Target, an ECF-subfamily RNA polymerase sigma-70 factor from Sphingobacteriaceae: MISYSSLSDEELMASLQDDAAAFNEIYERYWSVLYRSAFNVLKDEEGCMDVIQDVFIWFWESRSELKINSVKAYLLVAVKYKVANYIRNGKVRESFYDRIPKITGNAEFPDEVLEVKELREMIERFVVDLPDRCQEVFRLSRKEHLTNKEIAERLGITEKTVENQINKALKQLRKQLGRFSVYMFLY

Starting binder, a 65-residue minibinder: PSYVYRMLRYILAMTERSRRRGGRSRRARRRLEDSFEVNMTIMSRRYGLSPSAVELFRTVFDLLR

Here is the predicted structure of the unmutated complex.
């Protein structure tokens, strides 16, 4: 079995357009060296992680336009650019120590059980609380993976009605998820 | 802010943009799926996501896309 770890950077770049696994391999190869490069300047673990994340997301999104000879060199240059922007935006300031208590309990939740549990419960309650007609359409679409045509035929309604019910449920779900995310941000 | 917050905001934004562009083609759906997988790789490495957290974000993504 040939693993992605045996492929050259050039081979990985060749498949990058349609293959997230190729991206994952490039990420694993270079994540740590980019981190050390950023940390040499920032000395801020969270800032370094923000920079690394931004660089790799940008790399993924720009992949169709990249014409590069060395992935490693390119990523290191991108990190330097992003670090400069990070500093310019004031993320690394002298008062940073004064803003944050050292007892960051969030870092001590290795599997984030509380927040994950609350989100899961919110989603489960959302489905149960949908109006009966919306709930039936939503469940057939999302749990049983029926097409709008199949749902319409089963329920004796139009495909447009099915689409409207799904969109209504999705709009409500997005609203609740948005509210939930605000509460998590505050806590 | 927690990584749960960050993942939720990301999933909401990416699925909303995808639906607004009307990308229902097989290619558009695959691109959306690939972008989700890339973000999950980054976040798993950064925060050490548990299997239950990974499953939850997959569920949220699947519901919204």
């Amino acid at each position: 079995m040939i693993s992605y770890s045996s492929l050259s950077d050039e081979e990985l770049m060749a498949s990058l357009q349609d293959d997230a696994a190729a991206f994952n391999e490039i990420y694993e190869r270079y994540w740590s060296v980019l981190y050390r490069s950023a940390f040499n300047v920032l000395k801020d673990e969270e800032g370094c992680m923000d920079v690394i994340q931004d660089v790799f997301i940008w790399f993924w999104e720009s992949r169709s336009e990249l014409k590069i000879n060395s992935v490693k060199a390119y990523l290191l240059v991108a990190v330097k650019y992003k670090v400069a922007n990070y500093i310019r935006n004031g993320k690394v300031r002298e008062s940073f120590y004064d803003r944050i208590p050292k007892i960051t309990g969030n870092a001590e939740f290795p599997d984030e059980v509380l927040e994950v549990k609350e989100l899961r419960e919110m989603i489960e309650r959302f489905v149960v609380d949908l109006p009966d007609r919306c709930q039936e359409v939503f469940r057939l679409s999302r749990k049983e993976h029926l097409t709008n045509k199949e749902i319409a035929e089963r329920l004796g309604i139009t495909e447009k009605t099915v689409e409207n019910q799904i969109n209504k449920a999705l709009k409500q779900l997005r609203k609740q998820l948005g509210r939930f995310s605000v509460y998590m941000f505050l806590y | 802010p927690s990584y749960v917050y960050r993942m939720l905001r990301y999933i909401l934004a990416m699925t909303e943009r995808s639906r607004r562009r009307g990308g229902r083609s097989r290619r558009a759906r695959r691109r959306l799926e690939d972008s989700f997988e890339v973000n999950m790789t980054i976040m798993s490495r950064r925060y050490g996501l548990s299997p239950s957290a990974v499953e939850l974000f997959r569920t949220v993504f699947d519901l919204l896309r």

The site has two main parts. The binder's helix 2 lies against target Phe23, Tyr27, Gln53 and Trp60, while helices 1 and 3 meet a surface including target Leu119, Arg142, Arg174, Leu177 and Met184. All structures and binding outcomes here are computed, and none comes from an experiment.

Problem: Should we worry about making p.Glu37Gln, p.Arg45His and p.Ser52Glu in the starting binder?

Solution: No, binding is predicted to improve. In helix 2, His45 keeps arginine's packing against target Tyr27 and Trp31 and adds a hydrogen bond to Tyr27, plausibly suiting these aromatic neighbours. Gln37 only grazes the target, and Glu52 retains a backbone hydrogen bond with target Arg120. Credit cannot be divided, and all three changes enter the current lead.

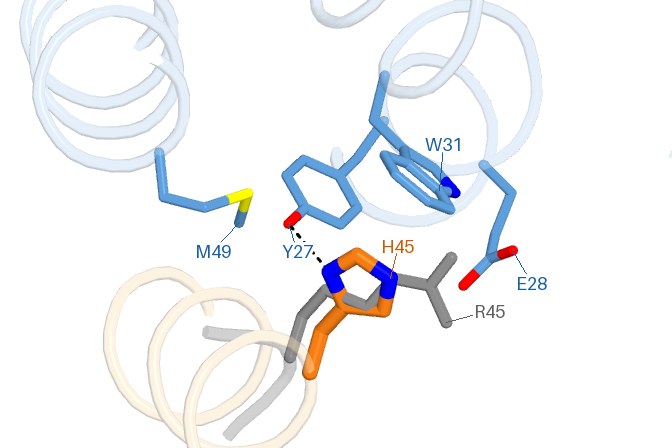
The p.Arg45His change beside target Tyr27 and Trp31, with the old side chain gray, the new one orange and target residues blue. The close-ups each come from a single predicted structure, whose polar contacts are dashed; some don't hold up in repeat predictions, and the text doesn't count them.

Problem: Predict the effect of p.Glu16Asp and p.Ser35Thr on complex formation.

Solution: It is predicted to be essentially unaffected. Asp16 in helix 1, like glutamate, only brushes target Arg174. Thr35 keeps a hydroxyl group and serine's hydrogen bond to target Trp60. The current lead stays.

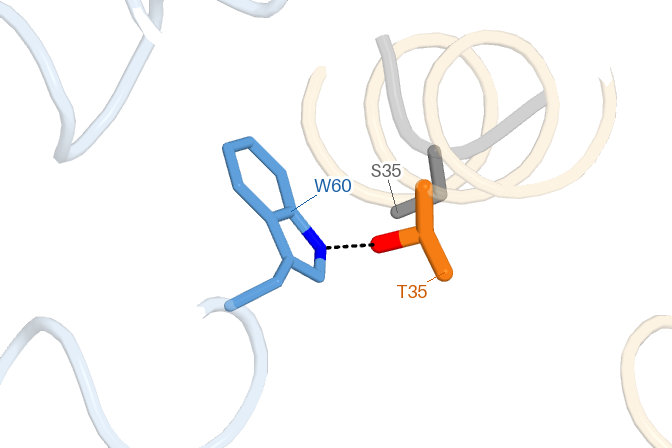
The p.Ser35Thr change beside target Trp60.

Problem: Does a candidate with p.Leu8Phe and p.Glu16Asp bind more or less avidly than the current lead?

Solution: Far less avidly, by prediction. Phe8 in helix 1 keeps leucine's contacts with target Leu119, Leu177 and Ser181 and adds Met184, but binder Leu12 stops packing against target Arg174. Asp16 was tolerated earlier, so the bulky ring may fit poorly, though it is not tested alone. Both changes are dropped.

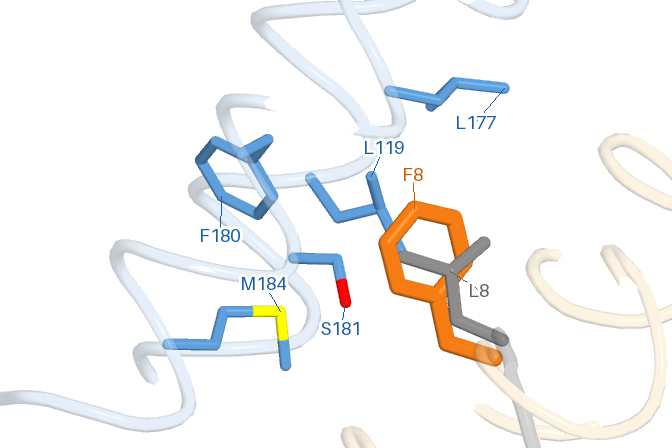
The p.Leu8Phe change among target Leu119, Leu177, Ser181 and Met184.

Problem: Briefly, how do p.Leu12Tyr, p.Arg31Val and p.Arg46Thr alter binding?

Solution: They erode predicted binding severely. Tyr12 loses leucine's packing on target Leu177, and Val31 gives up a salt bridge to target Asp18. Short, neutral Thr46 in helix 2 forfeits salt bridges to target Glu46 and Asp50 and a hydrogen bond to Gln53. Any of these losses could matter, and the candidate is discarded.

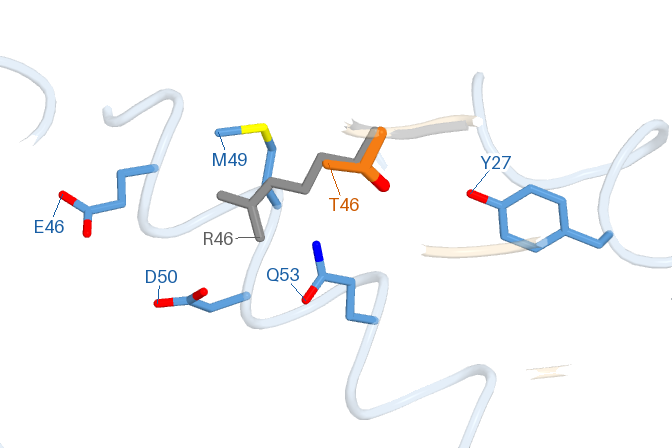
The p.Arg46Thr change near target Glu46, Met49, Asp50 and Gln53.

Problem: Do p.His45Leu, p.Leu56Trp and p.Val60Ser tend to improve or spoil binding?

Solution: They are predicted to spoil it badly, and no reliable bound structure emerges. Leucine cannot make His45's hydrogen bond, tryptophan may crowd Leu56's place against target Val116, Leu119 and Arg120, and serine makes helix 3 more polar. These explanations remain guesses, and nothing is kept.

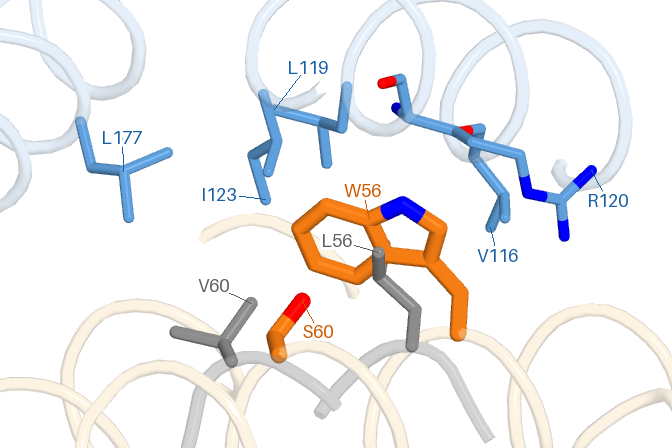
The p.Leu56Trp and p.Val60Ser changes near target Val116, Leu119, Arg120 and Ile123.

Problem: Is binding diminished or enhanced with p.Glu16Arg and p.Gln37Arg?

Solution: Neither, according to the prediction. Arg16 brings a like charge near target Arg174, while Arg37 still just skims target Ala20. Both positions seem peripheral enough to tolerate a new positive charge. The current lead stands.

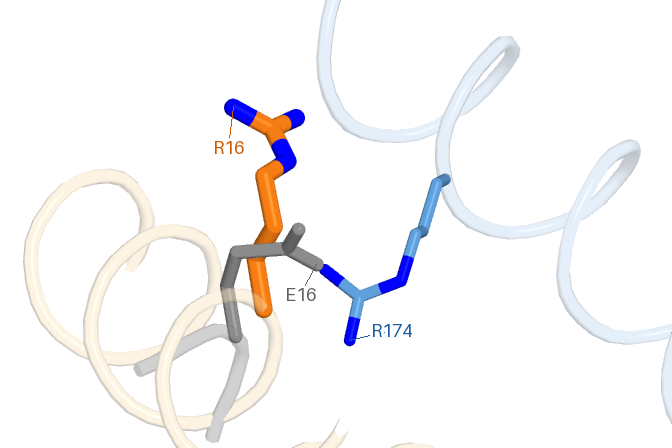
The p.Glu16Arg change beside target Arg174.

Problem: Are p.Leu12Tyr and p.Glu16Lys cause for concern?

Solution: Yes, binding is predicted to worsen. Tyr12 again loses target Leu177, and this time its backbone hydrogen bond with Arg174 too. Lys16 hardly touches the target. As position 16 tolerated arginine, the likelier problem is a large polar ring replacing leucine. Neither change is retained.

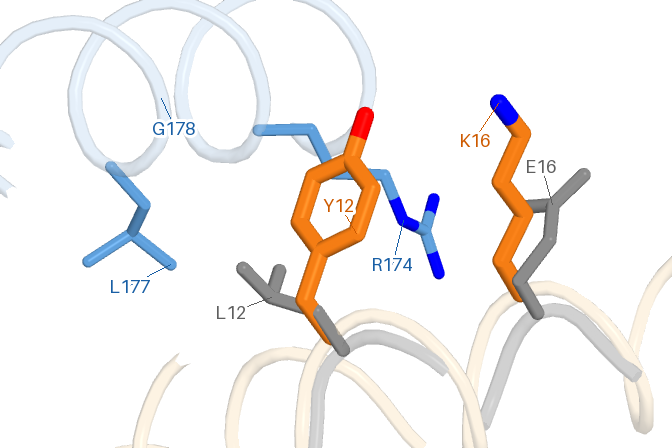
The p.Leu12Tyr and p.Glu16Lys changes near target Arg174 and Leu177.

Problem: What do p.Val4Ala and p.Arg65Lys do to complex formation?

Solution: They are predicted to disfavour it. Val4 in helix 1 rests against target Glu115 and Met184, which the smaller alanine scarcely reaches. Terminal Lys65 preserves the backbone hydrogen bond with target Arg142. Lost packing is a plausible but unproven cause, and the current lead remains.

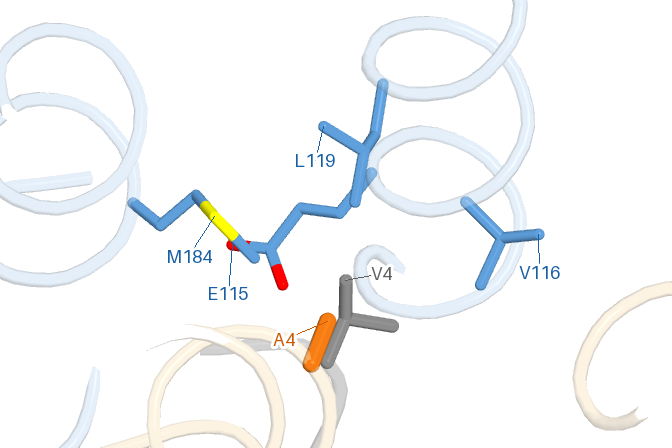
The p.Val4Ala change near target Glu115 and Met184.

Problem: How avidly does a candidate with p.Asp34Asn and p.Asn39Tyr bind, relative to the current lead?

Solution: More avidly, the model predicts. In helix 2, Asn34 still packs against target Ala20 and Trp60, and its amide, which unlike aspartate can donate hydrogen bonds, engages the backbone of target Asp18. Tyr39 lies against target Ile57, which asparagine only grazed. Binder Tyr10 also gains a hydrogen bond to target Glu61. Either change may contribute, and both join the current lead.

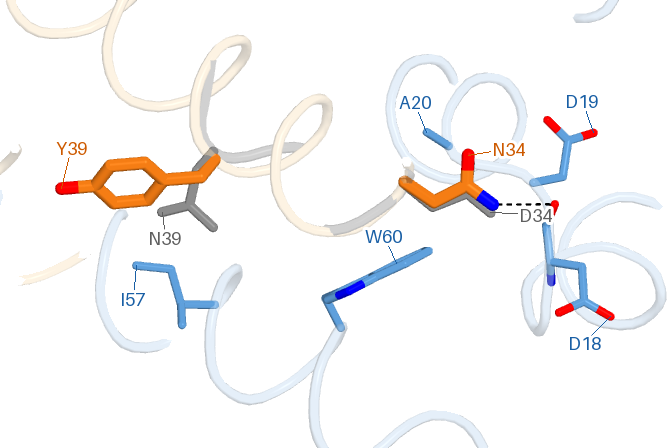
The p.Asp34Asn and p.Asn39Tyr changes near target Asp18, Ala20, Ile57 and Trp60.

Problem: How do p.Leu8Ile and p.Thr59Glu affect binding?

Solution: They weaken predicted binding. Ile8 holds target Leu119 and Leu177 but loses Ser181, and binder Val4 loses target Met184. Glu59 in helix 3 forms salt bridges with target Arg120 and Lys143 where threonine had no lasting contact, yet the pair still falls short and is set aside.

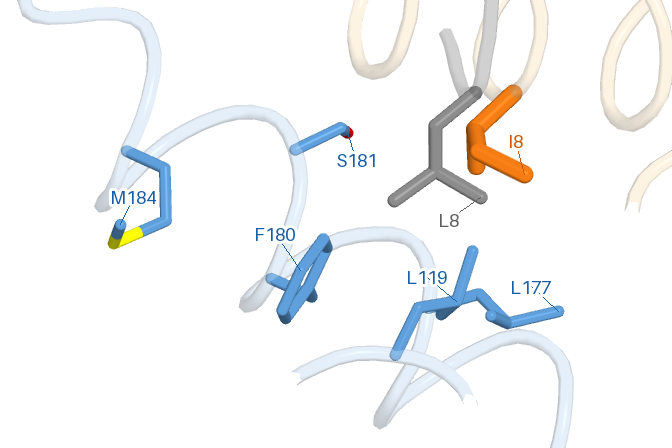
The p.Leu8Ile change among target Leu119, Leu177, Ser181 and Met184.

Problem: Would p.Tyr5Phe and p.Leu56Ala help or harm binding?

Solution: They are expected to harm it. Phe5 in helix 1 keeps target Ser181 and Phe185 but loses Met184. Ala56 retains only target Arg120, giving up Val116 and Leu119. Thinner hydrophobic packing probably matters, and neither change is adopted.

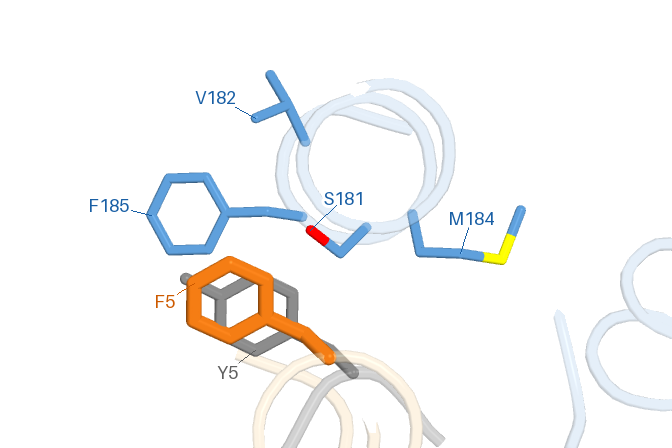
The p.Tyr5Phe change near target Ser181, Met184 and Phe185.

Problem: Is binding stronger or weaker with p.Arg46Lys and p.Leu63Val?

Solution: It is predicted to be about the same. Lys46 loses the salt bridge to target Glu46 but keeps the one to Asp50 and the hydrogen bond to Gln53, so a long positive side chain may suffice. Val63 in helix 3 still meets target Phe138 and trades packing on Arg142 for Leu173. The current lead is unchanged.

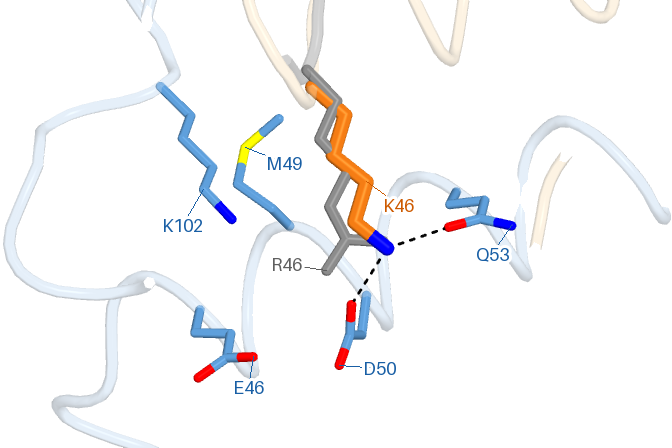
The p.Arg46Lys change near target Glu46, Asp50 and Gln53.

Problem: Should p.Tyr5Phe with p.Leu8Ile worry us?

Solution: Yes, predicted binding declines. Phe5 leaves target Phe185 and picks up Glu115 and Phe180. Ile8 again loses target Ser181, and binder Val4 again loses target Met184. Isoleucine's branching near the backbone may disturb the seating of helix 1, although neither change is isolated. Both are dropped.

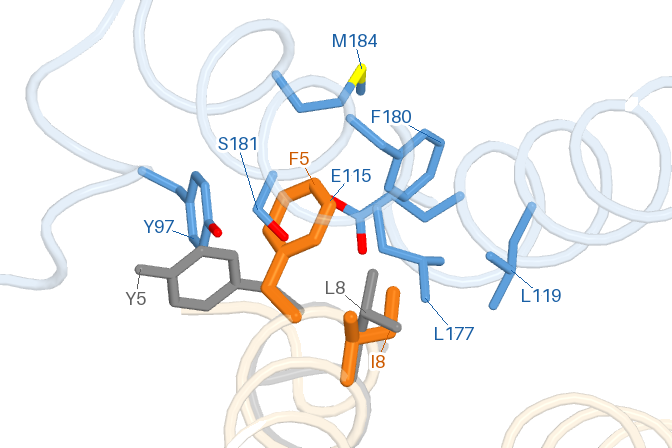
The p.Tyr5Phe and p.Leu8Ile changes near target Leu119, Phe180, Ser181 and Met184.

Problem: Predict how p.Glu52Thr, p.Glu55Leu and p.Arg65Ile affect complex formation.

Solution: It is predicted to be strongly disfavoured. Thr52 and Ile65 lose backbone hydrogen bonds with target Arg120 and Arg142, respectively, while position 55 in helix 3 stays out of steady contact. Side chains affect backbone bonds indirectly, so the helix may have shifted. The candidate is discarded.

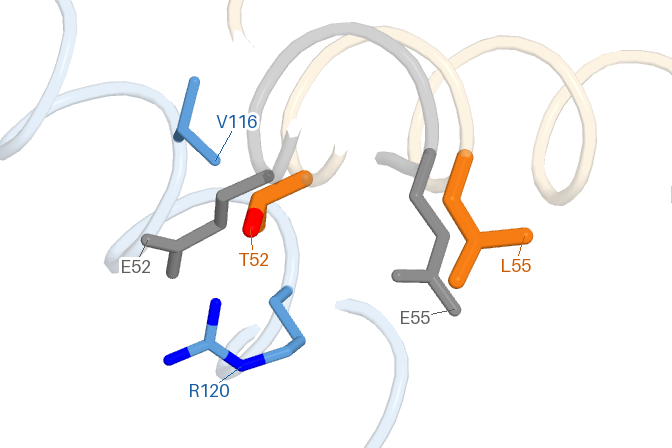
The p.Glu52Thr and p.Glu55Leu changes with target Val116 and Arg120.

Problem: Does a candidate with p.Thr15Glu, p.Asn34Ile and p.Ser35Leu bind more or less avidly?

Solution: Much less avidly, by prediction. Glu15 in helix 1 turns a hydrogen bond with target Arg174 into a salt bridge. However, nonpolar Ile34 and Leu35 lose the hydrogen bonds to target Asp18 and Trp60, suggesting that this patch prefers polar partners. The current lead holds.

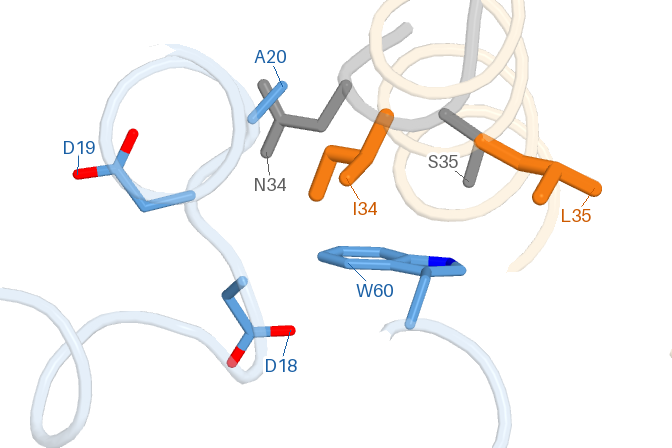
The p.Asn34Ile and p.Ser35Leu changes near target Asp18, Ala20 and Trp60.

Problem: How do p.Glu16Arg and p.Val38Phe change binding?

Solution: They reduce predicted binding. Phe38 in helix 2 trades target Ala20 for Phe56 and Ile57, while binder Asn34 and Tyr10 lose their hydrogen bonds. Arg16 again sits near target Arg174 but was tolerated before, so the ring may be too large here. Neither change is kept.

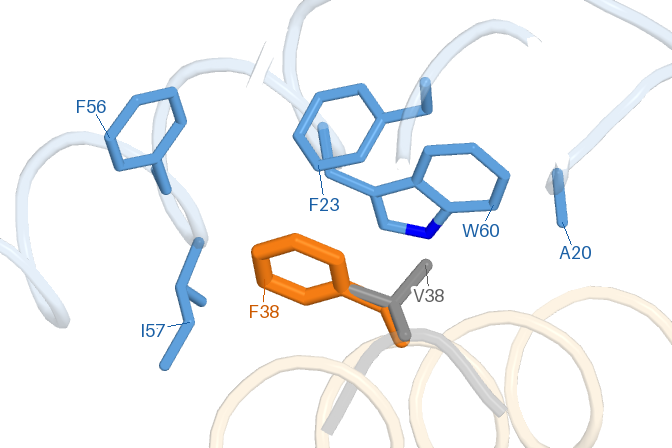
The p.Val38Phe change among target Ala20, Phe23, Phe56, Ile57 and Trp60.

Problem: Do p.Arg9Met, p.Arg19Pro and p.Phe57Tyr improve or spoil binding?

Solution: They are predicted to spoil it greatly. Met9 loses a hydrogen bond to target Ser181. Pro19 loses one to target Asn167, along with packing on Leu170, and proline may also distort helix 1. Tyr57, like phenylalanine, merely brushes target Leu119. The candidate is discarded.

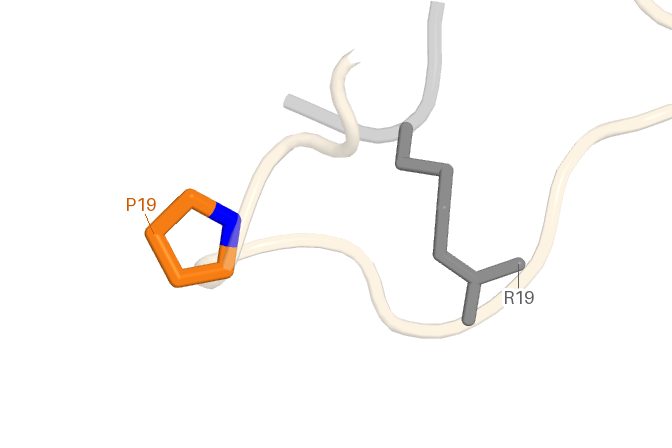
The p.Arg19Pro change, with the old binder laid onto the new pose and no target residue close enough to draw.

The best design overall carries p.Asp34Asn, p.Glu37Gln, p.Asn39Tyr, p.Arg45His and p.Ser52Glu. It is predicted to bind far better than the starting binder, with a confidently modelled interface.

Final binder: PSYVYRMLRYILAMTERSRRRGGRSRRARRRLENSFQVYMTIMSHRYGLSPEAVELFRTVFDLLR

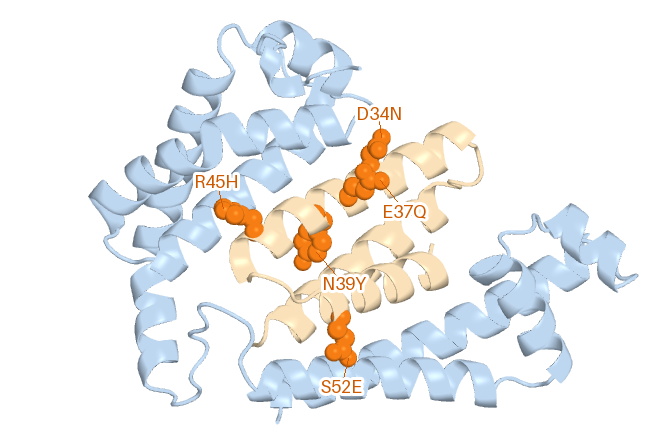
The final complex, with the target pale blue, the binder pale orange and side chains that differ from the start as orange spheres.

The predictions favour well-fitting aliphatic side chains at the binder's hydrophobic contacts: Val4 against target Met184, Leu8 and Leu12 against target Leu177, Val38 against target Phe23 and Trp60, and Leu56 against target Val116 and Leu119. Along helix 2, they favour an amide at 34, a small hydroxyl-bearing residue at 35, tyrosine at 39, histidine at 45 and a long positive side chain at 46, facing target Asp50. Binder positions 16 and 37 appear permissive.

Since every candidate combines changes, these preferences are inferences. The predictions argue against enlarging or trimming the hydrophobic anchors, replacing hydrogen-bonding residues with nonpolar ones, putting proline in helix 1, or counting on a new salt bridge to offset lost contacts.